# Reading a minibinder interface on a thioesterase superfamily protein

The surface this binder covers on its target, a thioesterase superfamily protein, includes a loop, the helix that follows it, and neighboring strands with an exposed edge. The binder has 92 residues.

Target sequence: MEMELITTYICKDFDIGIHNNMFGGKLMSLIDDAAGSFASQICDSPNMVTIKVDELVFKKAVKSGSILKVYGKVLRFGNSSIEMYMEIRKHNVYTGNQDLVTHTNMTFVRIDEEGKSLPIAEYIKKRHAVRIEKYGKALLLPTEEGFSAE

Starting binder: LGFAGALGFKTALDEAKEYMNENEDELLPEMRILIEPPRVRTDGDIVTATVDVTISVRDGDTTTTYRIRVVVIVNERTGEVIITVSSLVSIS

Co-folded model of the target and the binder:
């Protein structure tokens, strides 16, 4: 599955506890902040709120100095919502290999200033339709002319 | 999802993060976090949303489970909002 890199983070000494493992709350904040920024950038709205997170399971320890990369992929648009698949991966700088730390599906809703849902504009959904393709061959910047989907 | 439900989910998400950080819960094999969809009930002008969070941390043969319940009550006539957060810990 072709994923988009949203952000990177280096696990620091203040992120770990007495067993030298990163705190779960910090990892949860990392993925939620990354997903929120991704949703906002795609939907051209600063007012995107998380309304669903699939169960998060963390099976791998993250140590101080680990390089974390947060990836996302747009799955679908609803009327007022965007659903995304998210991964946190550890990056090995010596081999370039990546290990999966966690993954989840997250849903964000566009809201107005009073907290009521607002439709995501159809031109936004069309502009980003290429991000939903399952083939992973068309990776184009939305602001660039001349891309084609297969 | 109305205002009460969205506020409930956001509050529950923030409480889960804060609870794990305050308890300094590390990533042990294995940690699970479930935030349930808001349950919304309306009675006249009163809208009540309940969101339950379950955090499970397994360390060897011991599992510690944290349950957090967020209840948001909105009076849609007056605009008044009441938020209640409660928690329970069990070990097995």
């Amino acid at each position: 599955m072709e994923m988009e890199l949203i952000t990177t983070y280096i696990c620091k000494d203040f992120d770990i506890g007495i067993h030298n493992n990163m705190f779960g709350g910090k990892l949860m904040s990392l993925i939620d902040d990354a997903a929120g920024s991704f949703a906002s950038q795609i939907c051209d709205s600063p007012n995107m709120v998380t309304i669903k997170v699939d169960e998060l399971v963390f099976k791998k320890a993250v140590k101080s100095g680990s390089i974390l990369k947060v990836y996302g992929k747009v799955l679908r648009f609803g009327n007022s919502s965007i659903e995304m698949y998210m991964e946190i991966r550890k990056h090995n700088v010596y081999t370039g290999n990546q290990d999966l730390v966690t993954h989840t599906n997250m849903t964000f809703v566009r809201i107005d200033e009073e907290g009521k849902s607002l439709p995501i504009a159809e031109y936004i959904k069309k502009r980003h339709a290429v991000r939903i393709e399952k083939y992973g061959k068309a990776l184009l910047l939305p602001t660039e002319e001349g891309f084609s989907a297969e | 999802l109305g205002f009460a439900g969205a506020l409930g989910f956001k509050t529950a998400l923030d409480e889960a993060k804060e609870y794990m950080n305050e308890n300094e819960d590390e990533l042990l094999p294995e940690m699970r976090i479930l935030i349930e969809p808001p349950r919304v009930r309306t009675d006249g002008d009163i809208v009540t949303a309940t969101v339950d969070v379950t955090i499970s941390v397994r360390d060897g043969d011991t599992t510690t489970t944290y349950r957090i319940r967020v209840v948001v009550i909105v009076n849609e006539r007056t605009g008044e909002v009441i938020i209640t957060v409660s928690s329970l810990v069990s070990i097995s």

The binder's first helix lays F9 against target residues T50 to V53, and L13, A16 and M20 against target M28. A binder loop containing E26 and L27 meets the target's loop, and the binder's first strand pairs with target L56 and F58.

All structures and binding changes here come from computation, and none has been checked by measurement. Each trial is compared with the baseline, the best design so far.

## Trial 1: A6->I

Adding A6->I to the binder should make binding tighter. Alanine at this position in the first helix has no steady target contact, whereas isoleucine reaches target I51, V109 and I111. The larger side chain probably buries a hydrophobic patch that alanine leaves open. The mutation enters the baseline.

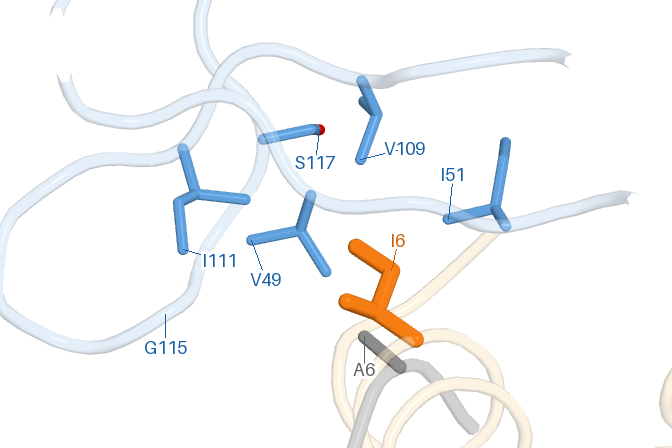
A6->I near target I51, V109 and I111, with the old side chain gray, the new one orange and target residues blue. In every panel, a dashed line is a polar contact in that particular model; the description keeps to bonds found in a majority of the models.

## Trial 2: I33->V

Applied to this binder, I33->V is predicted to be neutral for binding. This strand residue keeps its backbone hydrogen bond to target L56 and still touches M28, but stops packing against L56 and F58. The backbone pairing may matter more than the missing methyl group. The baseline keeps I33.

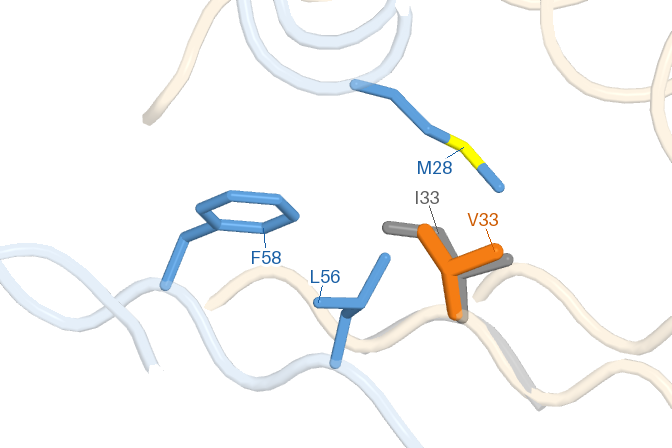
I33->V beside target M28, L56 and F58.

## Trial 3: I6->L

Next is I6->L, and the result is a looser predicted binder than the baseline. Leucine only grazes target I51, V109 and I111, and binder F3, D25 and M31 each lose a contact. Since the two side chains are isomers, the likely cause is shape: isoleucine branches closer to the backbone. I6 stays.

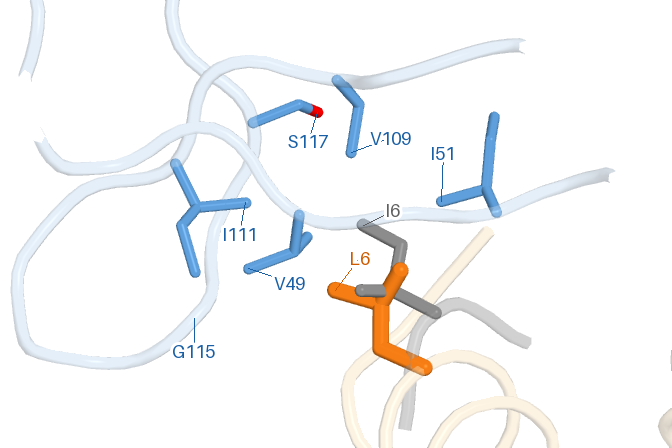
I6->L beside target I51, V109, I111 and G115.

## Trial 4: L28->Y

Under L28->Y, predicted affinity holds steady. Leucine and tyrosine both merely brush target N21 from the binder's loop, so the aromatic ring appears to find nothing extra to bury. The baseline is unchanged.

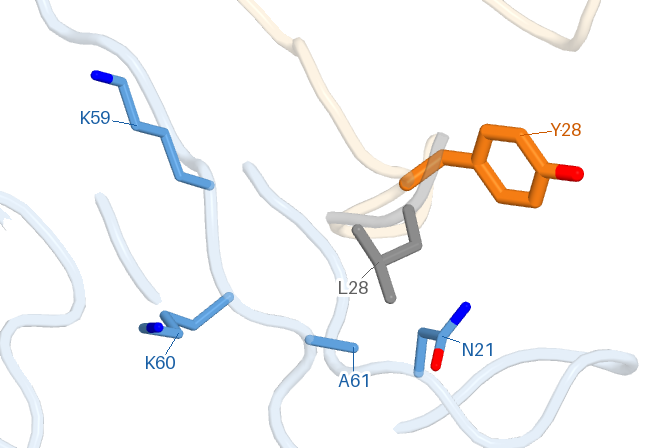
L28->Y near target N21, K59, K60 and A61.

## Trial 5: L34->K

Incorporating L34->K is not expected to alter affinity. Leucine on the binder's strand rests against target E55. Lysine offers a complementary charge, yet it hardly reaches the glutamate and forms no salt bridge. L34 is retained.

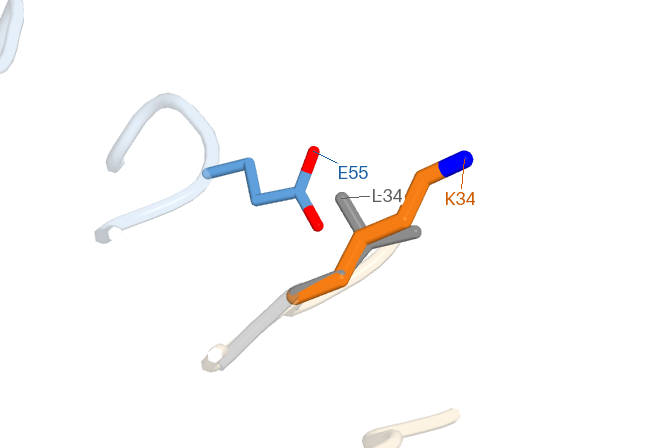
L34->K beside target E55.

## Trial 6: F9->D

Introduced into the binder, F9->D severely compromises predicted affinity. The phenylalanine ring spans target T50, I51, K52 and V53, while aspartate touches only I51. Binder I6 also loses target V109. Replacing a broad nonpolar surface with a short carboxylate, which is costly to strip of water, plausibly explains the drop. F9 stays.

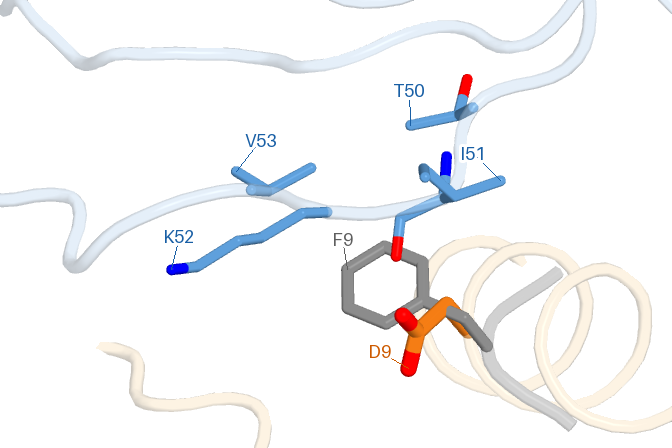
F9->D against target T50, I51, K52 and V53.

## Trial 7: E24->Q

Adding E24->Q should leave binding much the same. Either loop side chain lies against target F23, suggesting that this contact depends on their similar shape and does not need the charge. The baseline keeps E24.

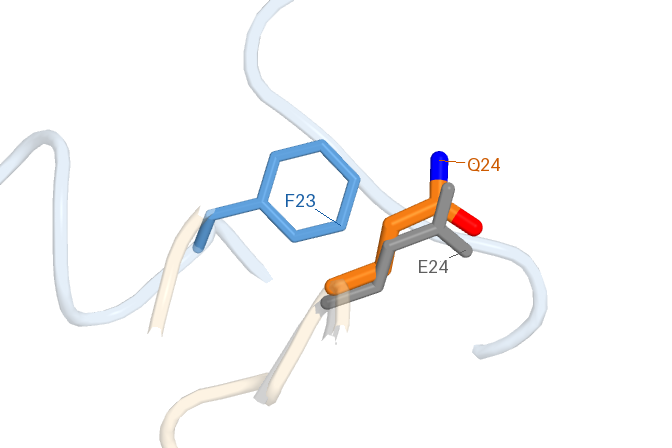
E24->Q beside target F23.

## Trial 8: D25->K

Applied to the baseline, D25->K is predicted to be neutral. This loop position hydrogen-bonds to target G24 backbone to backbone, an interaction that survives the charge reversal. Binder I6, L13 and M31 lose some packing without evident cost. The mutation is not carried forward.

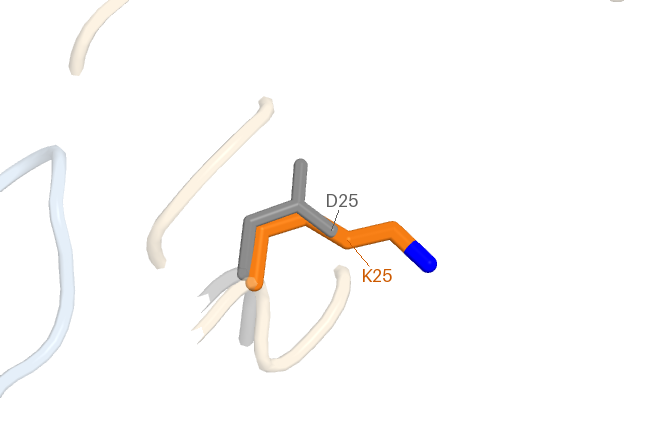
D25->K, with no target residue close enough to be drawn.

## Trial 9: N21->L and L27->M

Here N21->L and L27->M are evaluated together, and the modelled binder is about as tight as the baseline. In the helix, leucine keeps the contact with target G25 and adds K26. In the loop, methionine preserves the backbone bond to target M22 and the packing against target M22, L27, F58 and V62, while extending to K60 and A61. The added contacts bring no clear net benefit, though opposing effects could be hidden in the pair. Neither is kept.

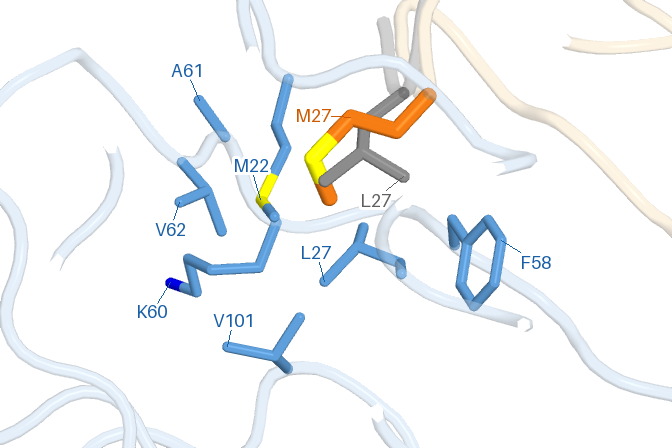
L27->M among target M22, L27, F58, K60, A61 and V62.

## Trial 10: E26->L

Under E26->L, computed affinity is essentially unchanged. Glutamate in the binder's loop hydrogen-bonds to target H19 and the backbone of I18, H19 and N21. Leucine gives up that network, instead bonding through its backbone to target N21 and M22 and nestling against target G24, L27 and F58. Binder D25 picks up a bond to target H19, so a rearranged loop may be compensating. E26 remains.

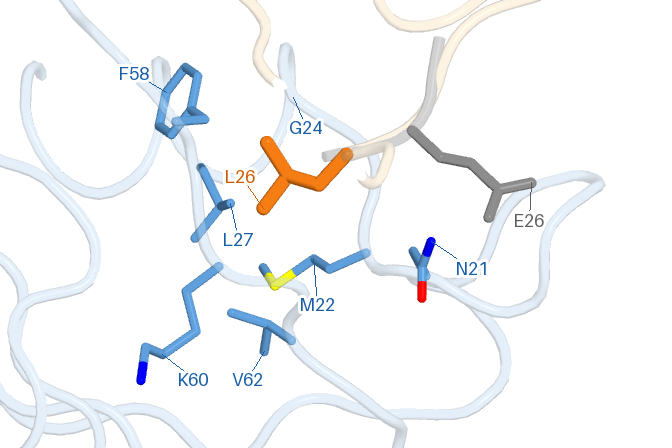
E26->L near target N21, M22, G24, L27 and F58.

## Trial 11: F9->S and L28->M

Incorporating F9->S and L28->M is expected to reduce affinity sharply. Serine retains only target I51 from the ring's footprint, and binder L13 and K17 lose target M28. Methionine in the loop just skims target N21 and F58. The mutations are not separated here, but trials 4 and 6 point to the missing ring as the likelier cause, even without an added charge. Both are dropped.

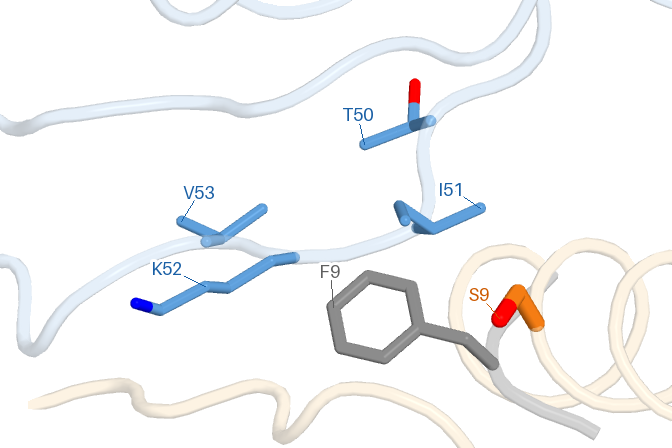
F9->S against target T50, I51, K52 and V53.

## Trial 12: L13->V and P29->D

Introduced together, L13->V and P29->D improve predicted affinity. Valine in the helix keeps target T50 but gives up M28. Aspartate, at the start of the strand, lightly touches target F58 as proline does, and also approaches K59, where opposite charges might help. Binder R32 gains packing against target E55, while K17 and L27 on the binder each lose a contact. These changes do not clearly explain the gain, and neither mutation can be credited alone. Both join the baseline.

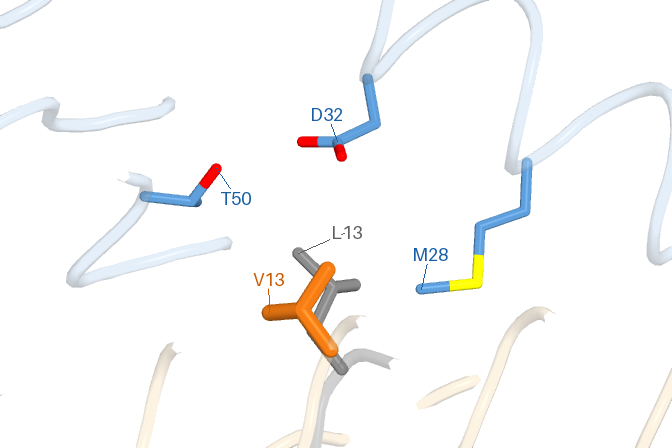
L13->V beside target M28, D32 and T50.

## Trial 13: K10->F and L27->Y

Adding K10->F and L27->Y should make binding much weaker. Lysine in the helix lies against target V49, whereas phenylalanine finds no steady partner. Tyrosine still hydrogen-bonds to target M22, but the backbone-to-backbone pairing is gone, and it trades target K60 and A61 for G24 and L27. The whole binder shifts, and its I6 loses target I51 and V109. Either ring could be responsible, and neither is kept.

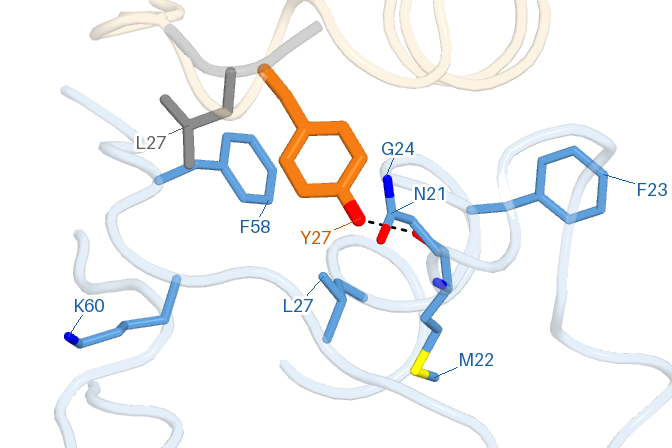
L27->Y near target M22, G24, L27 and F58, with the old binder laid onto the new pose.

## Trial 14: I6->W

Applied to this binder, I6->W is predicted to be detrimental. Tryptophan reaches target V49, I111 and G115 and hydrogen-bonds to the G115 backbone, but abandons I51 and V109. Binder K10 and V13 also lose their packing. The indole is probably too bulky to sit where isoleucine does, so I6 stays.

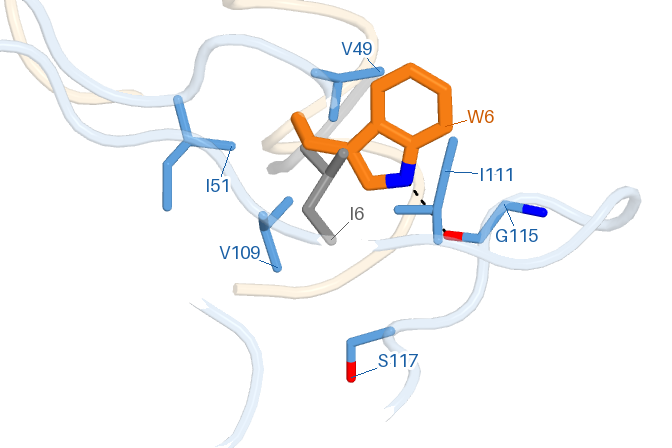
I6->W among target V49, I51, V109, I111 and G115.

## Trial 15: D25->I

The mutation under evaluation is D25->I, and it gives a tighter predicted binder than the baseline. The backbone bond to target G24 persists, with no new packing from isoleucine. Binder L27 gains a backbone hydrogen bond to target N21 but loses K60 and A61, and binder I33 loses target F58. The contacts offer no clear explanation. Since lysine here is neutral, isoleucine's branching may favor a useful loop shape. The mutation is kept.

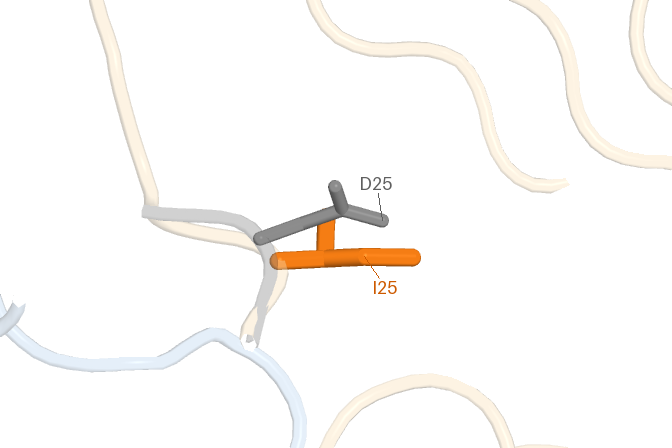
D25->I, with no target residue near enough to be shown.

## The resulting design

The best design carries A6->I, L13->V, D25->I and P29->D. It is predicted to bind far better than the starting binder, and its interface is modelled with confidence.

Final sequence: LGFAGILGFKTAVDEAKEYMNENEIELLDEMRILIEPPRVRTDGDIVTATVDVTISVRDGDTTTTYRIRVVVIVNERTGEVIITVSSLVSIS

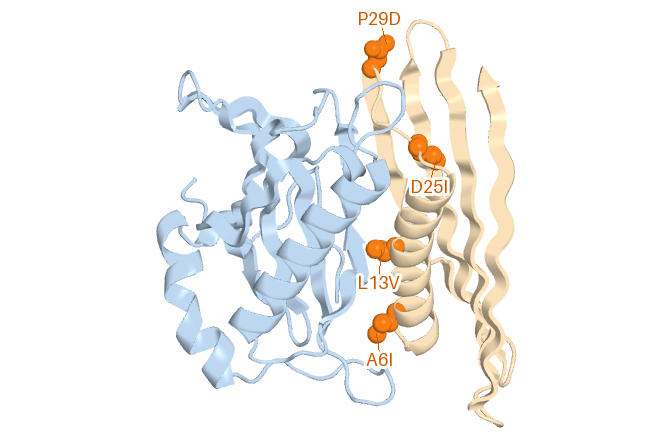
The final complex, with the target pale blue, the binder pale orange and the side chains that differ from the start as orange spheres.

## What this target wants from a binder

The predictions favor well-fitted hydrophobic side chains on the binder's first helix: phenylalanine at position 9 across target T50 to V53, and isoleucine at position 6 against target I51 and V109. They disfavor small polar residues at 9, and alanine, leucine and tryptophan all fall short at 6. Further along, the best model covers target M28 with binder A16 and M20 and pairs binder K17 with target D32, though no trial mutates these positions.

In the loop and strand, the favored design relies on backbone hydrogen bonds from binder positions 25, 27, 31 and 33 to target G24, M22, F58 and L56, respectively. Isoleucine is preferred at 25, as is valine at 13 combined with aspartate at 29. The single substitutions tried at 24, 26, 28, 33 and 34 make little predicted difference. The predictions argue against combining phenylalanine at 10 with tyrosine at 27, a pair that shifts the binder and pulls its I6 from its hydrophobic partners.